# Reshaping a minibinder against an Xre family protein

Target, an Xre family DNA-binding protein from Desulfovibrionaceae: MANIHEILGKRIQSLRKKAGLTQLELAEKANLSLKHLGEIERGRGNPTLESLHNLSVALDISLMKLFDLEVDLLTTKVTEELAIDIIQSASPSDKTKILKILTALTE

Starting binder, 88 residues: SKELRELLKEVARNPDAPIKLFQALSILINVAAKNDPEKRKKLKEMLNEAFEVALKIVRNDDYSEEEIEELARKFQEIVEAIKEAMKQ

The two are predicted to dock like this:
């Protein structure tokens, strides 16, 4: 299965390198420890919403650019697996809340 | 609706669930609006606006019911557009 944390981490790493920043430099700009940023880039971290916001500000991009994949790079199968994996990676209580929100939104 | 607003408040207090919801919606927008770049851009802008509201809620407890209603409305519009696109 595709791992959304790995996809996000590789995206952050790519953007950091394009900006000419070391991990230490980005971590300092985003108010994160070097260890935490390294874990995020390797897909092993669990970044908070605030951490992702701080990274987007430090990289001078919108948050949606962190998640922005080229549409032609997505196959139907990869997309389905990724969406399912995102929901399933939540704790049982969070998964229930996400599903209840999606249900309420479709009514 | 009151139920949706209460659910959004409950999720906003959670460190992980908002991220997963935003990630899932961003991916679904790419698929749903695959062949309509302007619609895809518009929906992603709406999602980014929803994120900014959610971030304000997560950062402090001084958010208004109007902000929760705005968040719900933006999500409803996004989900309706996804549903419409997925019927094709």
């Amino acid at each position: 299965m595709a791992n959304i944390h790995e996809i996000l981490g590789k995206r952050i790493q790519s953007l950091r390198k394009k900006a000419g920043l070391t991990q230490l430099e980005l971590a300092e700009k985003a108010n994160l420890s070097l260890k935490h940023l390294g874990e995020i880039e390797r897909g092993r971290g669990n970044p908070t919403l605030e951490s992702l916001h701080n990274l987007s500000v430090a990289l001078d991009i919108s948050l949606m650019k962190l998640f922005d994949l080229e549409v032609d790079l997505l196959t139907t199968k990869v997309t389905e697996e990724l969406a399912i994996d995102i929901i399933q990676s939540a704790s049982p209580s969070d998964k229930t809340k996400i599903l209840k929100i999606l249900t309420a939104l479709t009514e | 609706s009151k139920e949706l607003r209460e659910l959004l408040k409950e999720v906003a207090r959670n460190p992980d669930a908002p991220i997963k919801l935003f990630q899932a919606l961003s991916i679904l927008i790419n698929v749903a609006a695959k062949n309509d770049p302007e619609k895809r851009k518009k929906l992603k802008e709406m999602l980014n606006e929803a994120f900014e509201v959610a971030l304000k809620i997560v950062r402090n407890d001084d958010y208004s019911e109007e902000e929760i209603e705005e968040l719900a409305r933006k999500f409803q519009e996004i989900v309706e557009a996804i549903k419409e696109a997925m019927k094709q």

The site is largely helical and hydrophobic, combining the target's N-terminal helix, its Pro47–Asp68 stretch and its C-terminal helices. All structures and effects here are computed predictions, judged at the interface rather than measured. Replacements are always in the binder, and each design is built on and compared with the best design so far.

## Helix 2 and the outer helices

Problem: With p.Leu4Val + p.Val11Lys + p.Phe75His, is the binder predicted to become less sticky?

Solution: Yes, less sticky, though no reliable pose emerges. The original binder residues touch target Lys97, Ile101, Ala104 and Leu105. Smaller or more polar side chains probably suit this mostly greasy surface less well. The starting design stays.

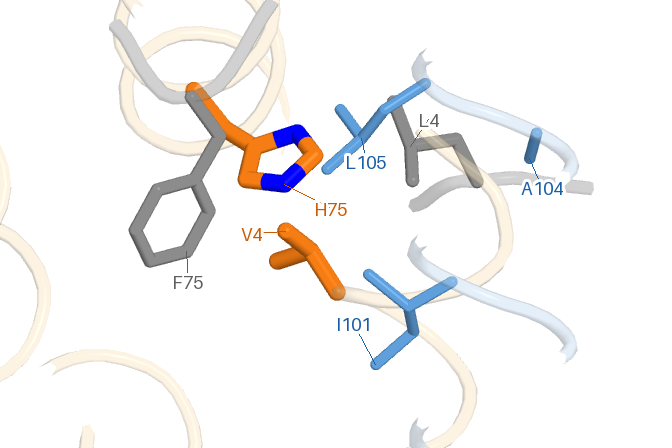
p.Leu4Val + p.Phe75His, overlaid on the earlier pose near target Ile101, Ala104 and Leu105, with old side chains gray, new ones orange and target residues blue. Dashes in these pictures mark polar contacts in a single prediction; only those that persist from model to model count as bonds in the text.

Problem: Does p.Lys20Arg + p.Gln23Phe leave predicted binding intact?

Solution: Yes, and it improves it greatly. Binder Arg20, in helix 2, hydrogen-bonds to target Ser89 and the Ile86 backbone, where lysine only made packing contacts. Phe23 keeps glutamine's contacts with target Phe67 and Ile86 and adds Ile4, Ile7, Leu8 and Leu69, apparently filling a hydrophobic pocket. Both replacements carry forward.

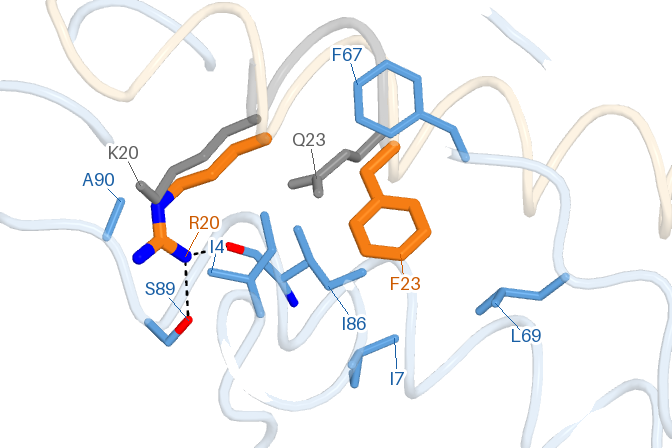
p.Lys20Arg + p.Gln23Phe among target Ile4, Phe67, Ile86 and Ser89.

Problem: Is p.Arg20Met + p.Phe22Ile + p.Phe23Val a stronger or weaker binder in the model?

Solution: Weaker. Binder Met20 loses arginine's hydrogen bonds, and the small Val23 reaches only target Ile4 and Phe67. Ile22 touches target Phe67 as before. Either loss could explain the drop, and the design is set aside.

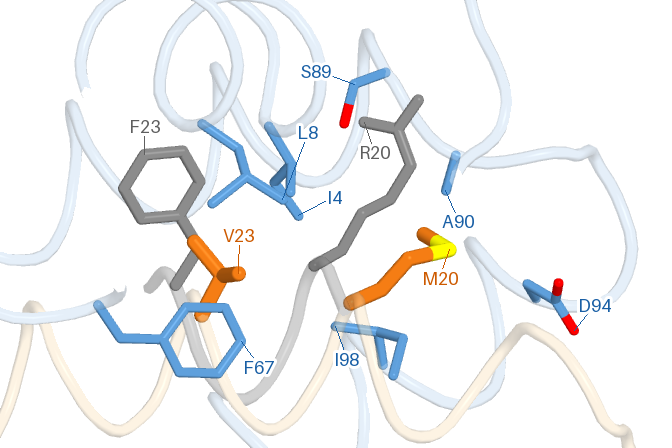
p.Arg20Met + p.Phe23Val near target Ile4, Phe67 and Ser89.

## Helix 2 and its flanks

Problem: p.Pro15Asp + p.Ile27Leu + p.Lys34Arg: good or bad for predicted binding?

Solution: Good; computed affinity rises. Binder Leu27 keeps target Thr79, Leu82 and Ala83 but gives up Leu69. Loop residue Arg34 rests on target Thr76, which lysine only grazed, and Asp15 brushes target Thr48. These modest shifts single out no cause. All three are kept.

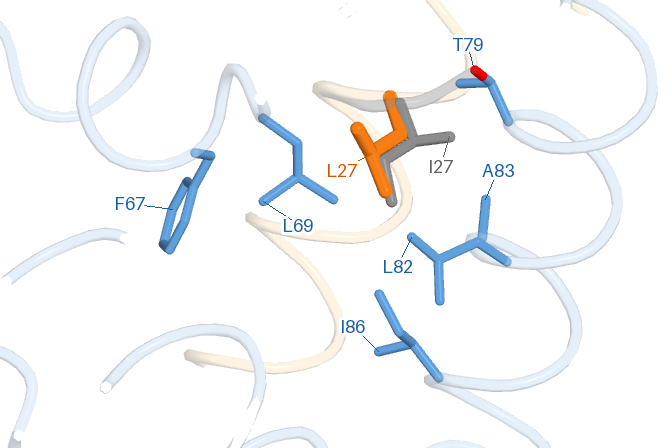
p.Ile27Leu beside target Leu69, Thr79, Leu82 and Ala83.

Problem: Is modelled binding better after p.Ile19Glu + p.Asn30His + p.Gln76Met?

Solution: No, it is far worse, with no dependable pose. Binder Ile19 sits against target Thr48, Leu49 and Leu52, where burying a charge would probably be costly. Binder Asn30's hydrogen bond to target Asp68 and Gln76's contact with target Leu105 are also at stake. Nothing is kept.

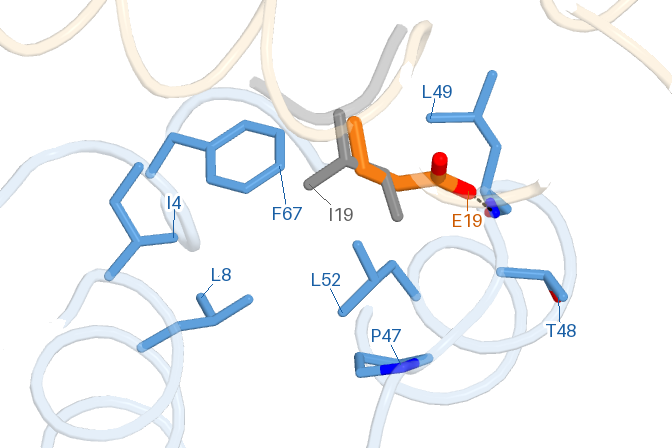
p.Ile19Glu near target Thr48, Leu49 and Leu52.

Problem: Does p.Arg34Thr + p.Gln76Leu make the modelled binder less sticky?

Solution: Yes, much less. The short binder Thr34 scarcely reaches target Thr76, while binder Leu76, in helix 4, trades target Leu105 for Thr106. Contacts with target Leu49, Ile98 and Ile101 also fall away elsewhere, suggesting a shifted fit. Both replacements are dropped.

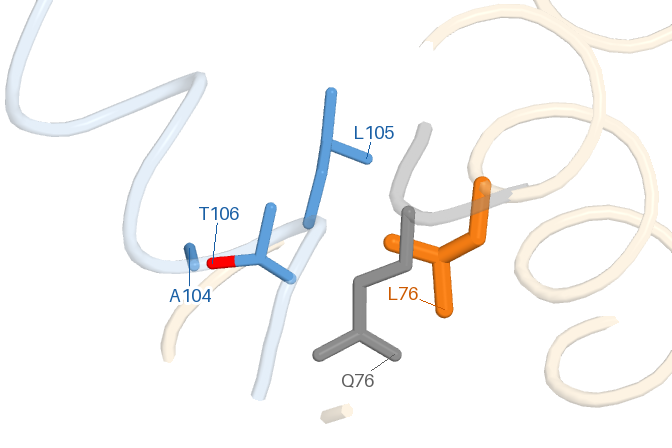
p.Gln76Leu beside target Ala104, Leu105 and Thr106.

Problem: Does predicted binding survive p.Phe23Asp + p.Arg59Tyr intact?

Solution: No, it is badly impaired, and the pose is uncertain. Binder Asp23 would put a charge in phenylalanine's hydrophobic pocket, and Tyr59, in helix 3, cannot form arginine's salt bridge to target Glu50. Neither is kept.

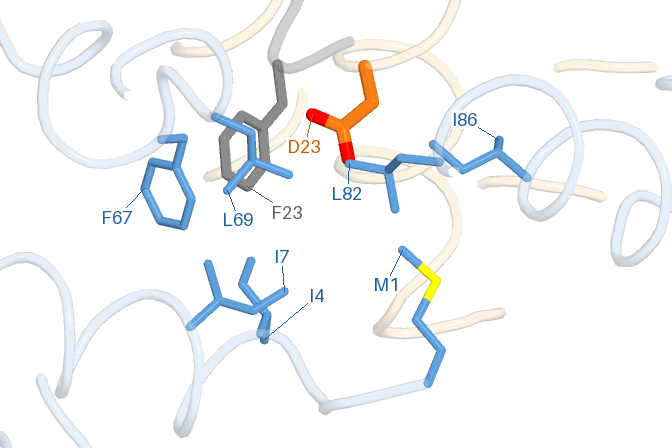
p.Phe23Asp among target Ile4, Ile7, Phe67 and Ile86.

Problem: Is p.Leu7Phe + p.Arg20Ile expected to bind more strongly or more weakly?

Solution: Much more weakly. Binder Phe7, in helix 1, keeps target Ile101 but loses Lys100. Ile20 still meets target Ile86, Ala90 and Ile98, but its side chain cannot hydrogen-bond. As with methionine, hydrophobic contact alone seems a poor substitute. The design is discarded.

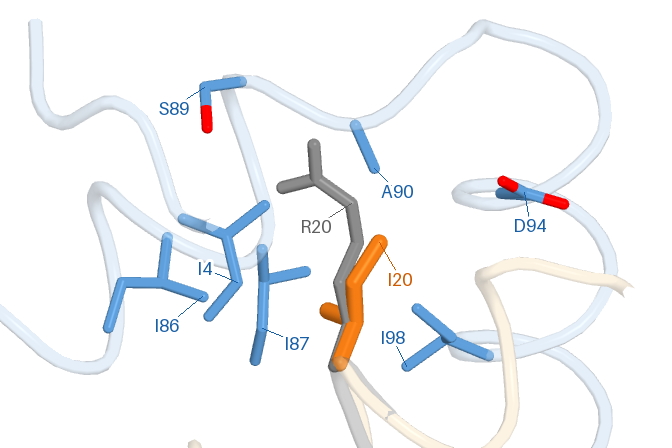
p.Arg20Ile near target Ile86, Ser89, Ala90 and Ile98.

Problem: Is p.Arg34Phe + p.Leu47Ile good or bad for computed affinity?

Solution: Bad; it drops. Binder Phe34 and Ile47 keep their partners, target Thr76 and Met64, so the local contacts explain little. Farther off, binder Ile19 loses target Thr48 and Leu49. The best design so far stands.

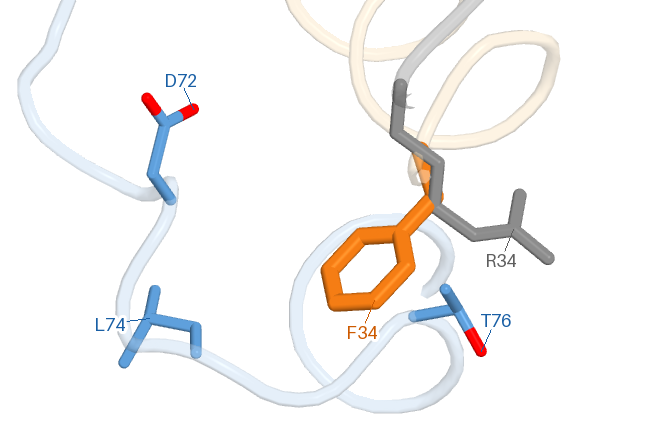
p.Arg34Phe near target Asp72, Leu74 and Thr76.

## Helix 3 and its neighbours

Problem: Is predicted binding better after p.Ser26Asp + p.Phe51Ile, or not?

Solution: It is worse. Binder Asp26 leaves target Phe67 for Met64 and lies near Asp68, which may repel it. Ile51 loses the ring's contacts with target Leu49 and His53, moving toward Met64 and Phe67. Neither carries forward.

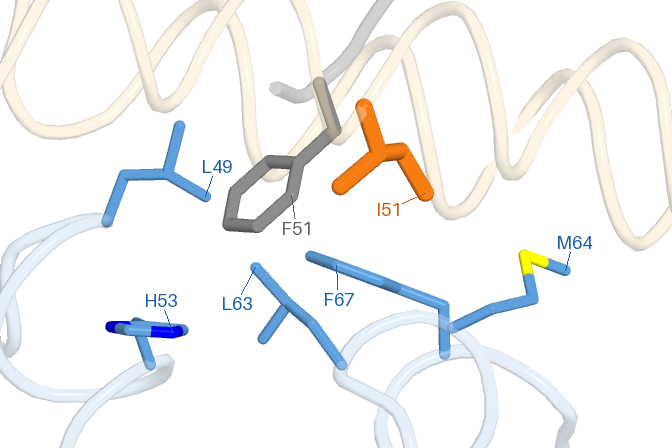
p.Phe51Ile among target Leu49, His53, Leu63, Met64 and Phe67.

Problem: Does p.Phe23Asn + p.Leu28His + p.Lys44Arg reduce predicted stickiness?

Solution: Yes, sharply, and no trustworthy pose is found. Binder Asn23 and His28 bring polar groups to hydrophobic spots, the Phe23 pocket and the surface at target Ala83. That seems a likelier cause than Arg44, which retains the charge that pairs with target Asp68. All are dropped.

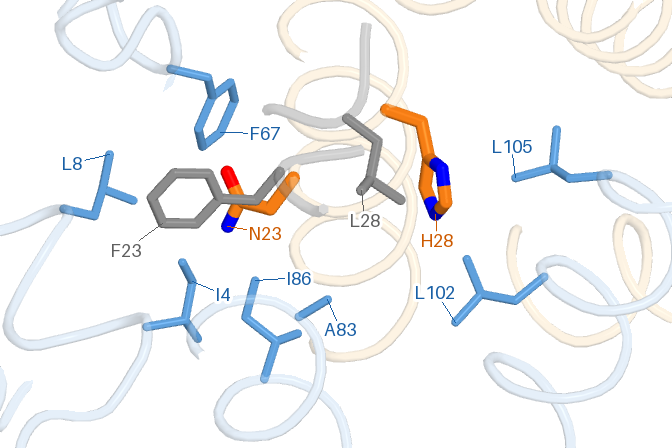
p.Phe23Asn + p.Leu28His near target Ile4, Phe67, Ala83 and Ile86.

Problem: Does p.Asp15Gln + p.Phe51Tyr + p.Phe75Leu leave modelled binding intact?

Solution: Yes, and improves it. Binder Tyr51 keeps a ring against target Leu49 and Leu63, exchanges His53 for Met64, and hydrogen-bonds to the Leu49 backbone. Gln15 bonds to the target Asn46 backbone, while Leu75 preserves contact with target Leu105. Either new bond may help. All three are adopted.

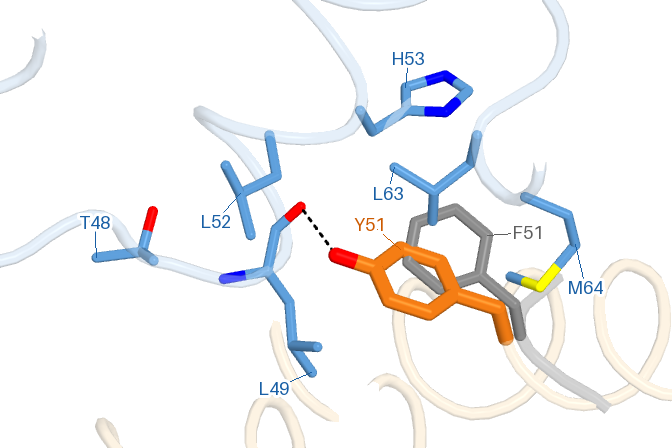
p.Phe51Tyr beside target Leu49, His53, Leu63 and Met64.

## The two ends of helix 2

Problem: Is p.Gln15Asp + p.Glu80Lys a stronger or weaker binder in the model?

Solution: Neither; it is about on par. Binder Asp15 still touches target Thr48 but loses the Asn46 bond, which therefore looks dispensable. Binder position 80, in helix 4, has no lasting target contact with either charge. The best design so far stays.

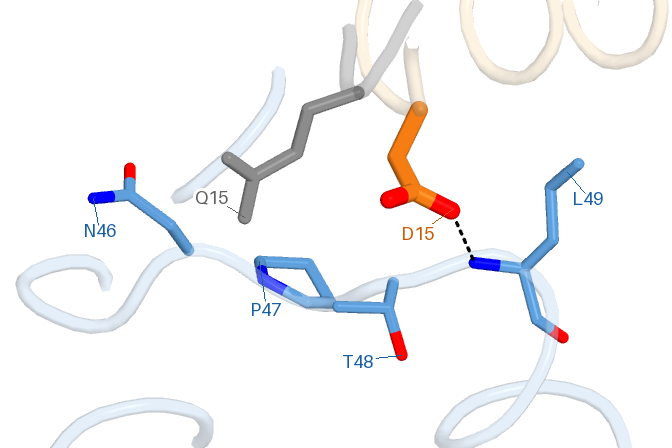
p.Gln15Asp near target Asn46, Pro47, Thr48 and Leu49.

Problem: p.Ile19Met + p.Val31Lys + p.Tyr51Leu: good or bad for predicted binding?

Solution: Bad; it falls steeply. Binder Met19 leaves target Thr48 and Leu49 for Ile4, Leu8 and Phe67. Lys31 retains target Glu80 but loses Thr76 and Thr79, and Leu51 gives up both the ring and its backbone bond. Any of these could contribute, and none is kept.

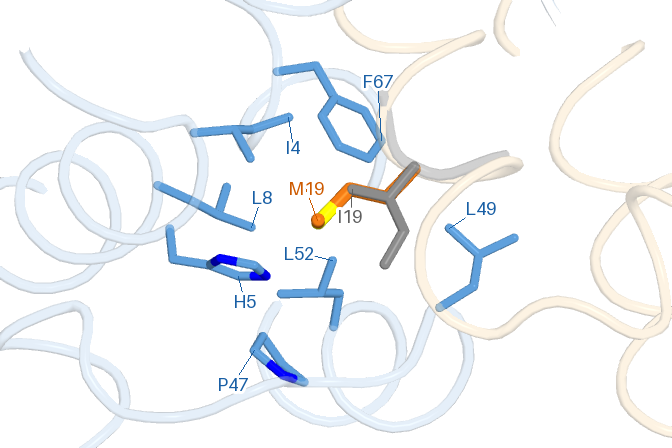
p.Ile19Met among target Ile4, Leu8, Leu49, Leu52 and Phe67.

Problem: Is computed binding better after p.Gln15Asp + p.Pro18Met + p.Glu80Lys?

Solution: Better, yes. The other two replacements were about neutral as a pair, so p.Pro18Met makes the difference in this setting. Like proline, binder Met18 touches target Leu49, and Asp15 now hydrogen-bonds to that residue's backbone. Methionine may pack better or let the start of helix 2 settle differently. All three carry forward.

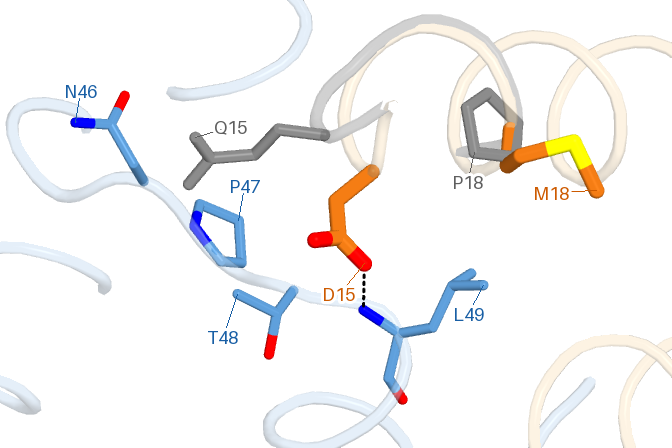
p.Gln15Asp + p.Pro18Met beside target Thr48 and Leu49.

Problem: With p.Asn30Lys + p.Lys44Met + p.Glu52Met, is the binder predicted to be less sticky?

Solution: No, about equally sticky. The salt bridge to target Asp68 passes from binder position 44 to Lys30, replacing asparagine's hydrogen bond. Met44 only skims target Met64, while Met52 gains firmer contact with target His53. Gains and losses may cancel, and the design is not adopted.

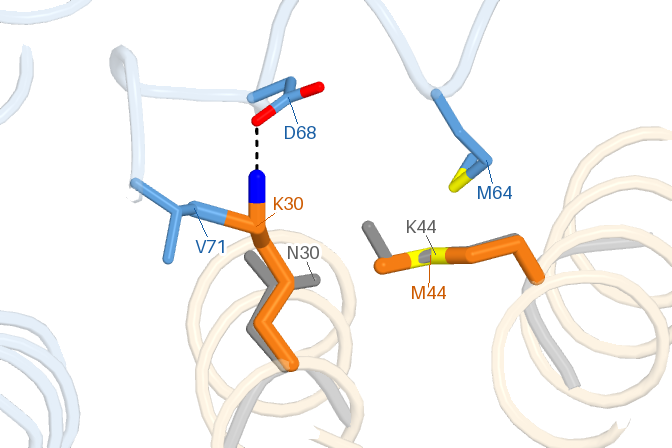
p.Asn30Lys + p.Lys44Met near target Met64, Asp68 and Val71.

## What the target wants

The best design overall has this sequence: SKELRELLKEVARNDDAMIRLFFALSLLINVAARNDPEKRKKLKEMLNEAYEVALKIVRNDDYSEEEIEELARKLQEIVKAIKEAMKQ

It carries p.Pro15Asp + p.Pro18Met + p.Lys20Arg + p.Gln23Phe + p.Ile27Leu + p.Lys34Arg + p.Phe51Tyr + p.Phe75Leu + p.Glu80Lys. Its modelled interface is confident, and it is predicted to bind far better than the start.

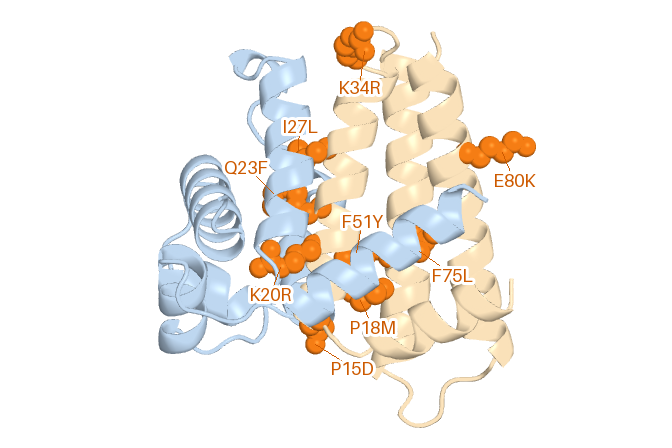
The final complex, with the target pale blue, the binder pale orange and side chains that differ from the start as orange spheres.

Because replacements came in groups, most single-position preferences are inferences. The predictions favor an interface centred on binder helix 2: a large hydrophobic ring at 23 in the pocket by target Phe67 and Ile86, and arginine at 20 bonding to target Ser89 and the Ile86 backbone. Around target Leu49, they favor binder Met18, Ile19 and an aromatic residue at 51, with tyrosine adding a backbone bond.

Hydrophobic binder residues at 4, 7, 11, 27, 28, 31 and 75 cover the target's C-terminal helices, alongside Arg34 and Gln76. At the rim, the favored designs keep positive partners for target Glu50 and Asp68.

The predictions argue against small or polar residues at binder position 23, purely hydrophobic ones at 20, aliphatic ones at 51, charges on the hydrophobic patches, and an acid beside target Asp68.